Mutations in a minibinder against a Klebsiella HepT-like ribonuclease domain-containing protein

Target sequence: NADKNRDLIYGTFMNSFRMLERKLGMLYSSIYNNRVVNKLANEQQINSKKIKVHVPISRMLRDLVSSGIIDPYFGEEISSIIRYRNALVHTTETDPSQKMVDRISIVIEKINGIFREQFPDFINK

Starting binder sequence: MSEVFEALSEEVNSARMKAVAVGVNDEAIFDLFERLAEVLEEEAGDGDIAEMKEIVRRILEKAESQGINPGLIEAVRSLLRRLESL

A model of the two together, with the target as the first chain:
Amino acid sequence: NADKNRDLIYGTFMNSFRMLERKLGMLYSSIYNNRVVNKLANEQQINSKKIKVHVPISRMLRDLVSSGIIDPYFGEEISSIIRYRNALVHTTETDPSQKMVDRISIVIEKINGIFREQFPDFINK
Amino acid sequence: MSEVFEALSEEVNSARMKAVAVGVNDEAIFDLFERLAEVLEEEAGDGDIAEMKEIVRRILEKAESQGINPGLIEAVRSLLRRLESL
């Protein structure tokens, strides 16, 4: 049962992390994606609508913080979760933690809030 | 037909953004939105309207069963109505 509980916590965290990545990516692409895609299309002389650029989560976060969309204190909170996820995946010394599941859930809700601030028209439509 | 699909693509993106704004955290709903966007990108003049309708119906079913924001449900219903008019 300890092994089953550990697997459940691991799976829940990893699913939440995928949602965090998805929502950060949607926020990032809504603000920045056209600039990056257009630059690559111009350099390669191809249609920008056919370019799909995968930006690492750490780069997306850095850009969102530097632009002021994510404040530095919240940015550090997200960075801490990314480091925890990396430790979980790459080492045997980090155990899945319900505390981190709870933390990432709070972080996701804060991102939802930032999304509402940046795109208020979606709420009212 | 390209104008129609551009309008559909914009409506799909608007619904996806609304889903984030109202706090949807169900990966299945976002996976379905992503699949819908993929089908729209692959249309090349022959978009699979029947597949798009089915994806939208599945999004609607999941949103309704979870009691999700009425505004999102109406946005998804509007998308379905537009697809049904094609």
């Amino acid at each position: 049962n300890a092994d089953k509980n550990r697997d459940l916590i691991y799976g829940t965290f990893m699913n939440s992390f995928r949602m965090l990545e998805r929502k950060l990516g949607m926020l990032y692409s809504s603000i920045y994606n056209n600039r990056v895609v257009n630059k690559l299309a111009n350099e390669q002389q191809i249609n920008s609508k056919k370019i799909k650029v995968h930006v690492p989560i750490s780069r997306m976060l850095r850009d969102l913080v530097s632009s002021g969309i994510i404040d530095p204190y919240f940015g550090e909170e997200i960075s801490s979760i990314i480091r925890y996820r990396n430790a979980l995946v790459h080492t045997t010394e980090t155990d899945p933690s319900q505390k981190m599941v709870d933390r990432i859930s709070i972080v996701i809700e804060k991102i939802n809030g930032i999304f509402r601030e940046q795109f208020p028209d979606f709420i009212n439509k | 037909m390209s104008e129609v699909f551009e309008a559909l693509s914009e409506e799909v993106n608007s619904a996806r953004m609304k889903a984030v704004a109202v706090g949807v955290n169900d990966e299945a709903i976002f996976d379905l939105f992503e699949r819908l966007a993929e089908v729209l990108e692959e249309e090349a003049g022959d978009g699979d309207i029947a597949e798009m309708k089915e994806i939208v119906r599945r999004i609607l079913e999941k949103a309704e069963s979870q009691g999700i924001n009425p505004g999102l449900i109406e946005a998804v219903r509007s998308l379905l109505r537009r697809l049904e008019s094609l």

All structures here are computed rather than measured, as is every verdict on whether a mutation strengthens, weakens or preserves binding.

Trial 1. With M17G/D26Y, predicted affinity falls below that of the starting design, the first parent. In the parent, Met17 of helix 1 rests against target Ser30, Phe115, Phe119 and Phe122, while loop residue Asp26 only grazes target Met19. The variant cannot be placed reliably, but glycine has no side chain to cover the three aromatic rings, a plausible cost.

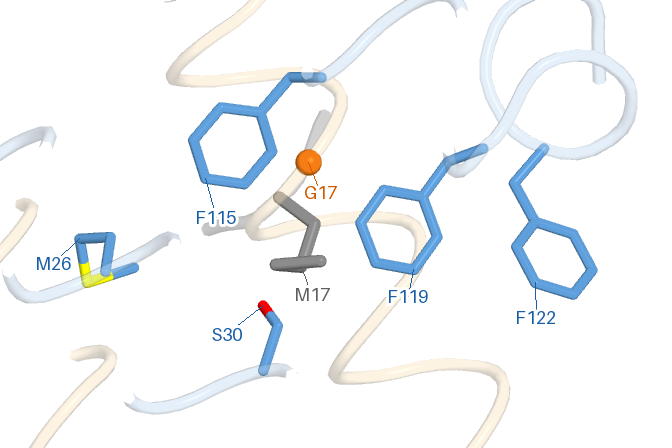
M17G beside target Met26, Ser30, Phe115, Phe119 and Phe122, with the old side chain gray, the new orange and target residues blue. Each close-up shows one of several predicted models, with close polar atoms joined by dashes; the discussion ignores those that don't recur across predictions.

Trial 2. M17L/E34S is computed to be unfavorable. Leu17 still reaches target Phe115 and Phe122 but misses Ser30 and Phe119. In helix 2, Ser34 offers target Arg22 a hydrogen bond where Glu34 made a salt bridge. Either the reduced packing or the lost charge pairing could be responsible.

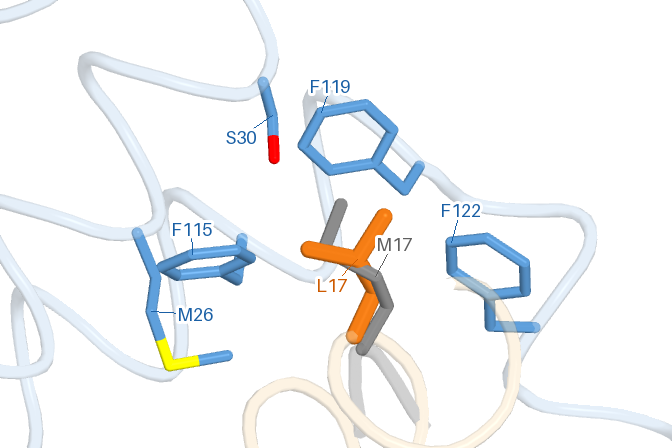
M17L with target Met26, Ser30, Phe115, Phe119 and Phe122.

Trial 3. V22I/G23F comes out far behind in the prediction, without a dependable bound structure. The parent's Val22, at the end of helix 1, has no persistent target contact, and Gly23 in the following loop just brushes target Lys23 and Asn112. Glycine permits turns that other residues resist, so replacing it may strain the loop.

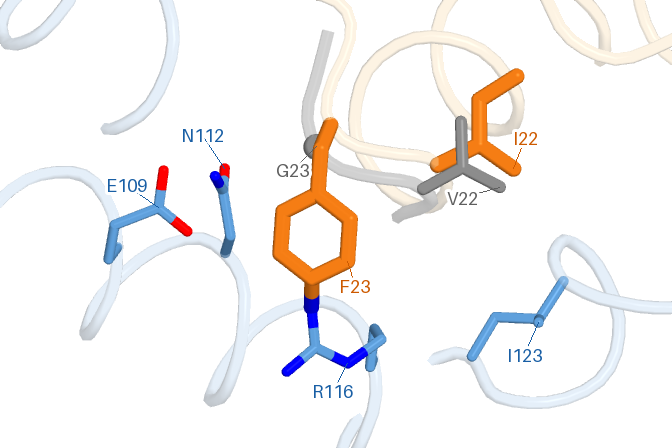
V22I/G23F near target Glu109, Asn112, Arg116 and Ile123.

Trial 4. Predicted affinity rises sharply with E27N. In helix 2, Glu27 lay against target Arg18 and Met19 and formed a salt bridge with Arg18. Asn27 keeps the packing and trades the bridge for hydrogen bonds to target Arg22 and to both the side chain and backbone of Asn15. A short amide that both donates and accepts seems well matched to this site. Binder Ala21 also gains contact with target Phe115, and binder Asn25 bonds to target Asn112. This variant becomes the parent.

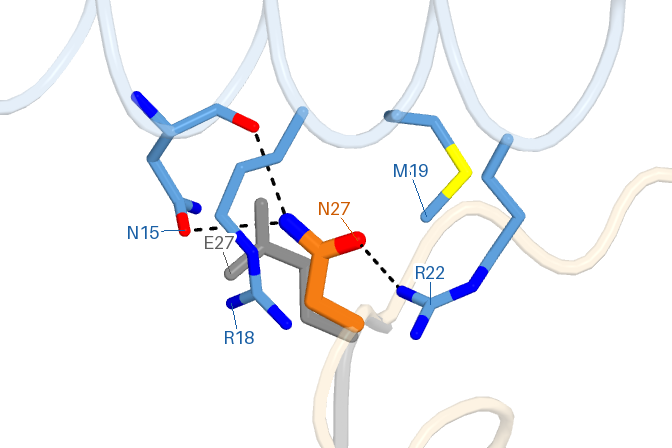
E27N among target Asn15, Arg18, Met19 and Arg22.

Trial 5. M17I/G71K is predicted to stabilize the complex and is carried forward. Ile17 retains target Phe119 and Phe122, although both it and binder Ala21 lose Phe115. In helix 4, where Gly71 made no lasting contact, Lys71 donates a hydrogen bond to the backbone of target Ile123. That added reach may outweigh the lost packing, but the two contributions cannot be separated.

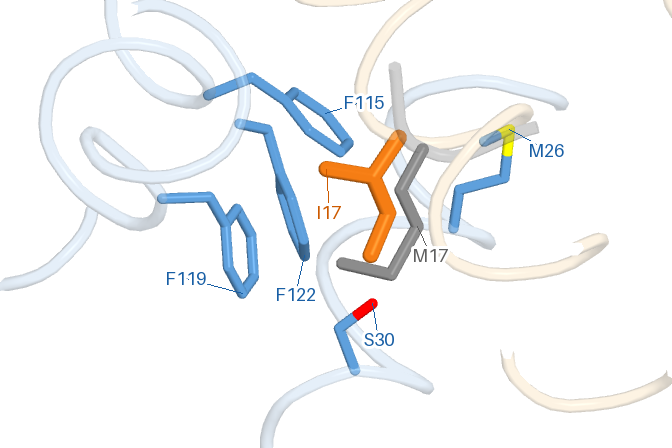
M17I with target Met26, Ser30, Phe115, Phe119 and Phe122.

Trial 6. R16E/F30N is computed to be strongly unfavorable, and its binding arrangement is uncertain. The parent's Arg16, in helix 1, hardly meets target Met26, whereas its Phe30, in helix 2, lies against target Met19, Arg22, Lys23 and Met26. The methionines and the hydrocarbon stems of the basic residues form a greasy surface that a small amide probably covers poorly. The charge reversal may also contribute.

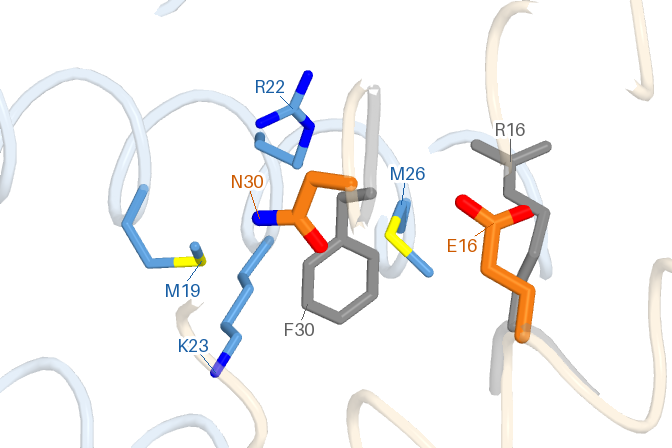
R16E/F30N overlaid on the parent's pose, with target Met19, Arg22, Lys23 and Met26.

Trial 7. E6D/A21G comes out ahead in the prediction and becomes the parent. Both mutations lie in helix 1. Asp6 preserves the salt bridge to target Lys49. Gly21 keeps the backbone hydrogen bond to target Arg116 but gives up alanine's contact with Ile123. Binder Lys18 also stops packing on target Phe122, and binder Lys71 loses its bond to target Ile123. These losses leave the gain unexplained.

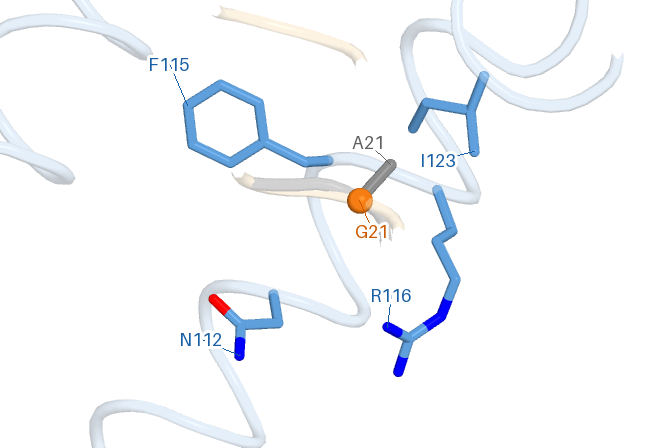
A21G beside target Asn112, Phe115, Arg116 and Ile123.

Trial 8. Predicted affinity drops steeply with V20M/V24Q. In helix 1, Val20 sat among target Lys23, Met26, Asn112 and Phe115; Met20 exchanges Asn112 for Arg22. Gln24 in the loop keeps the backbone bond to target Lys23. Binder Arg16 and Ile17 gain contact with target Met26, but binder Phe30 loses both Lys23 and Met26, suggesting that the longer methionine crowds the ring aside.

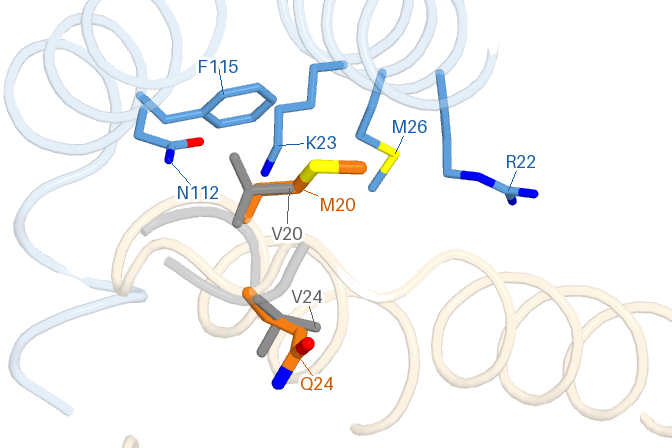
V20M/V24Q with target Arg22, Lys23, Met26, Asn112 and Phe115.

Trial 9. G21F/F30Q is predicted to destabilize the complex greatly. Phe21 keeps the backbone bond to target Arg116 and adds packing against Phe115, Arg116, Phe119 and Phe122, but binder Ile17 loses Phe119. Gln30 holds only target Arg22 from the patch that Phe30 covered. The new ring may compete with its neighbor, and it apparently cannot offset the loss on helix 2.

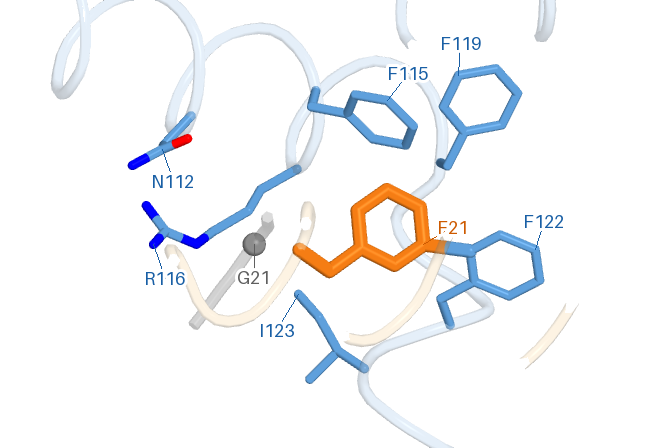
G21F with target Asn112, Phe115, Arg116, Phe119, Phe122 and Ile123.

Trial 10. D6H/F30R falls far behind in the prediction and yields no trustworthy model of the complex. Histidine removes the negative charge that paired with target Lys49. Arginine replaces the binder's Phe30 ring with a positive charge beside target Arg22 and Lys23, where repulsion is likely.

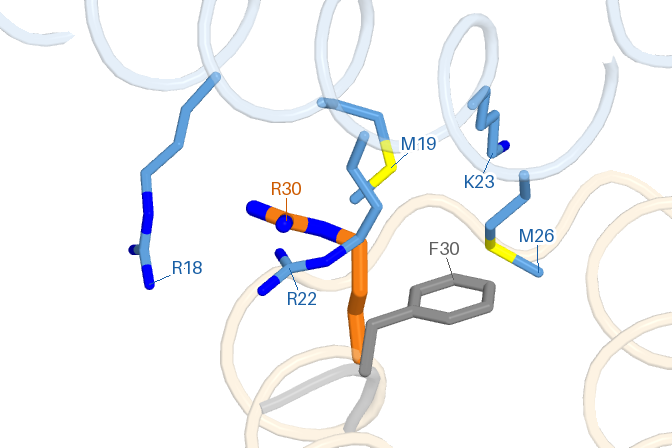
F30R overlaid on the parent's pose, with target Arg18, Met19, Arg22, Lys23 and Met26.

Trial 11. For R16E/N25S, predicted affinity is much lower. Glu16 packs on target Met26, which Arg16 only skimmed. In the loop, Asn25 was hydrogen-bonded to target Lys23, whereas Ser25 merely grazes Met19. Serine may be too short to make that bond, though a penalty from Glu16 cannot be excluded.

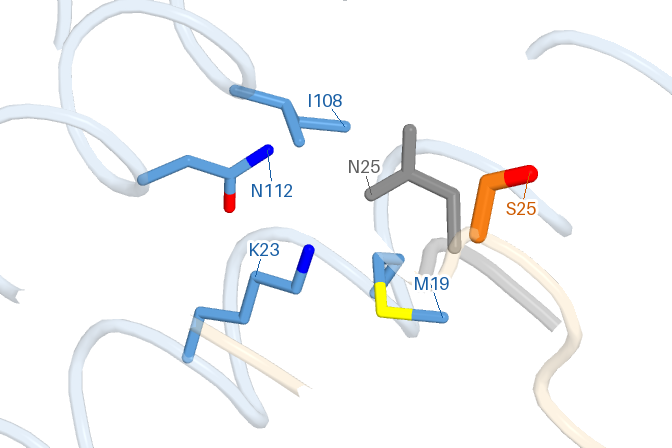
N25S near target Met19, Lys23, Ile108 and Asn112.

Trial 12. E11Q/G21A is computed to be unfavorable. Position 11 in helix 1 has no stable target contact either way. Ala21 keeps its backbone bond to target Arg116 and again touches Ile123. Binder Lys18, Asn25 and Lys71 regain contacts with target Phe122, Asn112 and Ile123, respectively. These gains do not explain the decline, but together with trial 7 the result suggests a preference for glycine at binder position 21.

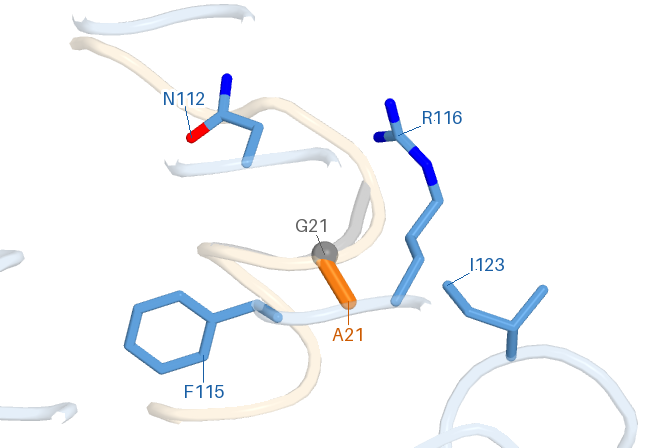
G21A beside target Asn112, Phe115, Arg116 and Ile123.

Trial 13. S14K/I55L leaves predicted affinity about level, and the parent is retained. Lys14 in helix 1 leans on target Phe122, which Ser14 scarcely reached, while position 55 in helix 3 remains out of steady contact. The extra packing brings no evident benefit.

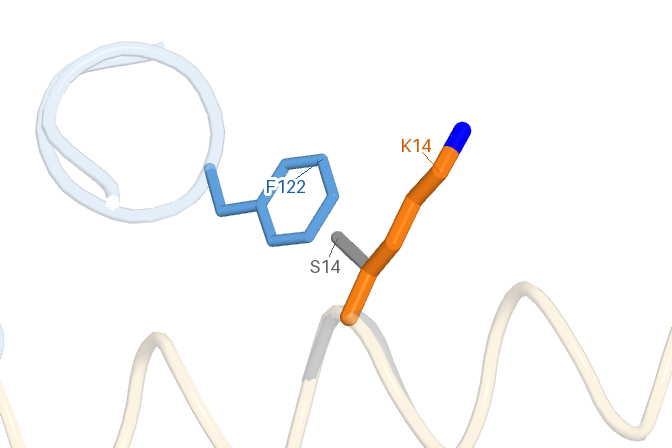
S14K next to target Phe122.

Trial 14. Predicted affinity falls with S2D/K71F. Neither Ser2 nor Asp2, at the start of helix 1, engages the target. In this parent, Lys71 bonds to the backbone of target Asn124; Phe71 has no side-chain donor and finds no regular partner. The lost bond is a likely cost, even though binder Ile17 recovers target Phe115.

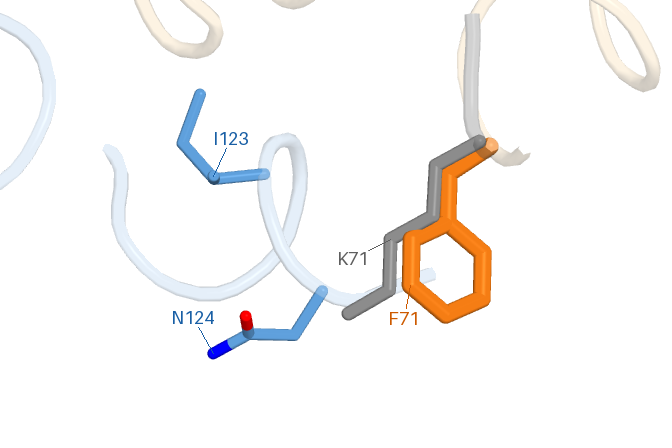
K71F near target Ile123 and Asn124.

Trial 15. G23F/K71Q is computed to be highly unfavorable. Phe23 packs on target Asn112 and Arg116, where Gly23 made only glancing contact with Asn112, and Gln71 loses the bond to target Asn124. Binder Ile17 gains target Phe115, but binder Asp6, Gly21 and Phe30 lose target Lys49, Arg116 and Lys23, respectively. Such scattered losses suggest that the loop's new ring shifts the whole binder, consistent with trial 3.

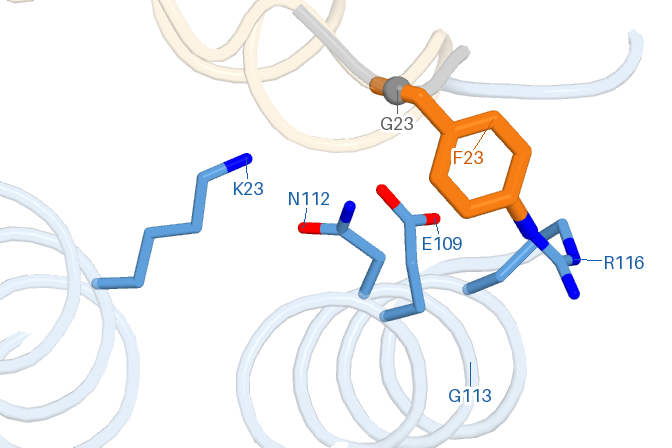
G23F with target Lys23, Glu109, Asn112, Gly113 and Arg116.

Trial 16. F30W/E34N is predicted to destabilize the complex severely. Trp30 keeps target Met19 and Arg22 but loses Lys23 and Met26, perhaps because the larger ring cannot seat as phenylalanine does. Asn34 makes only slight contact with target Arg22 in place of a salt bridge. New packing by binder Arg16 on target Met26 and binder Lys18 on target Phe122 does not compensate.

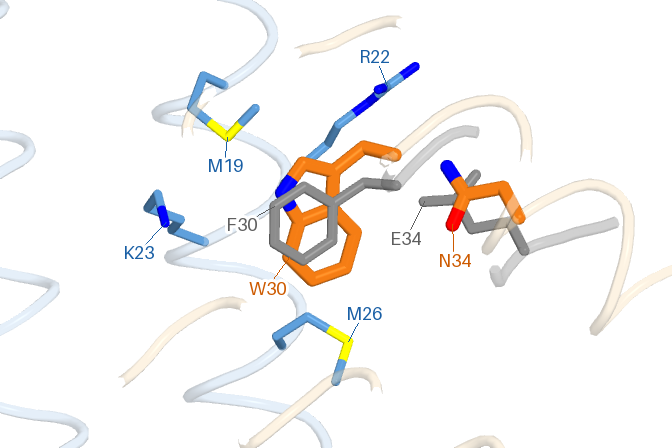
F30W/E34N with target Met19, Arg22, Lys23 and Met26.

Trial 17. F30Y/D31E is computed to be roughly neutral, so the parent stays. Tyr30 covers target Met19, Arg22, Lys23 and Met26 as Phe30 did. Its helix 2 neighbor Glu31 preserves the salt bridges of Asp31 to target Arg18 and Arg22, and binder Glu34 adds packing on Arg22. Conserving ring shape and charge appears sufficient.

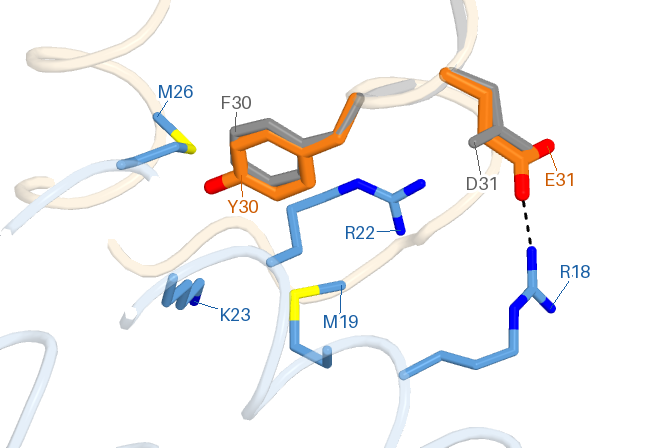
F30Y/D31E with target Arg18, Met19, Arg22, Lys23 and Met26.

Trial 18. V24K alone lowers predicted affinity sharply and leaves the binder's position unresolved. The parent's Val24 bonds through its backbone to target Lys23, and a positive charge here might be repelled. Since neutral glutamine also accompanied a large loss in trial 8, the loop may more generally need a compact nonpolar residue.

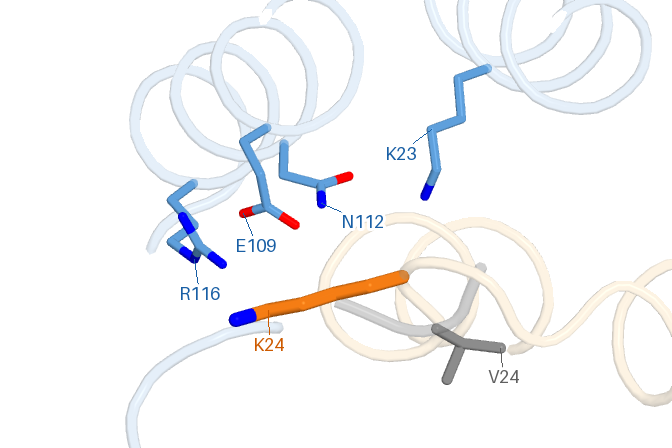
V24K near target Lys23, Glu109, Asn112 and Arg116.

Trial 19. K18Y/N27D comes out far behind in the prediction. Tyr18 in helix 1 packs on target Phe122 and Ile123, replacing the hydrogen bonds from Lys18 to the backbone of Phe122 and Lys125. Asp27 keeps target Met19 and forms a salt bridge with Arg22, but loses Asn15 and Arg18. As with the original glutamate, a carboxylate seems a poor substitute for the amide, although either mutation could drive the loss.

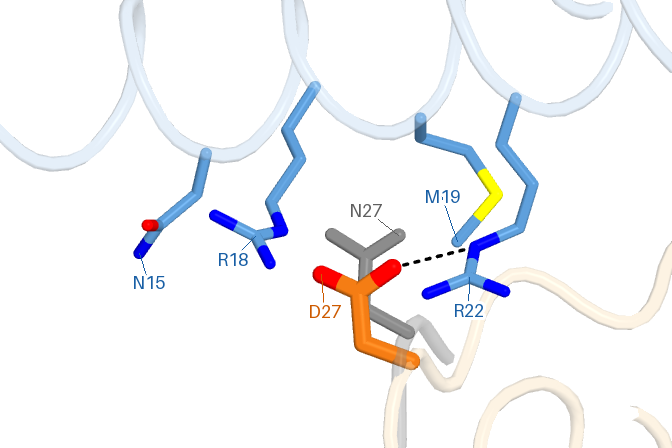
N27D among target Asn15, Arg18, Met19 and Arg22.

The best design overall is that of trial 7, carrying E6D/M17I/A21G/E27N/G71K. It is predicted to bind far more strongly than the starting design, with a confidently modelled interface.

Final binder sequence: MSEVFDALSEEVNSARIKAVGVGVNDNAIFDLFERLAEVLEEEAGDGDIAEMKEIVRRILEKAESQGINPKLIEAVRSLLRRLESL

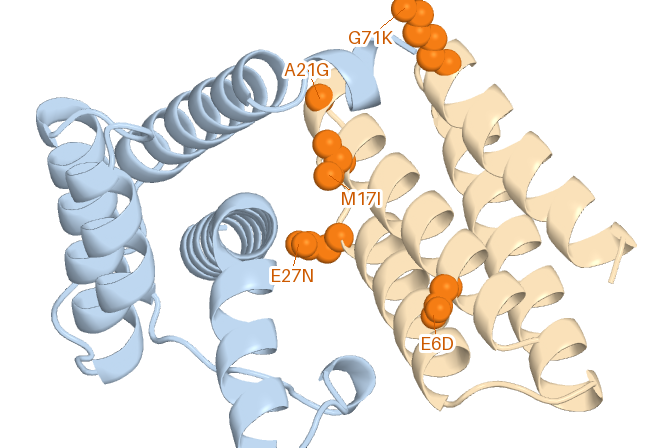
The final complex, with the target pale blue, the binder pale orange and side chains that differ from the start as orange spheres.

The predictions favor a binder whose helix 2 combines an amide, a ring and acidic side chains. Asn27, the best-supported choice, bonds to target Asn15 and Arg22. Phenylalanine or tyrosine at binder position 30 covers target Met19, Arg22, Lys23 and Met26. Acids at binder positions 31 and 34 pair with the target's Arg18 and Arg22 patch, while those at 6 and 41 meet target Lys49 and Lys52.

On helix 1, the models favor moderate hydrophobic bulk, with Ile17 against target Phe119 and Phe122 and Val20 against target Lys23, Met26, Asn112 and Phe115. The binder's turn does best with Gly21, Gly23, Val24 and Asn25, preserving hydrogen bonds to target Arg116 and Lys23. Lysines at binder positions 18 and 71 reach the backbone of the target's C-terminal residues.

The predictions disfavor lysine at binder position 24 and an acid at 27. On the less certain evidence of paired mutations, they also disfavor added bulk at 20, 21 or 23, loss of the acid at 34, and an amide, arginine or tryptophan at 30. New contacts seem to offer little when they displace these existing ones.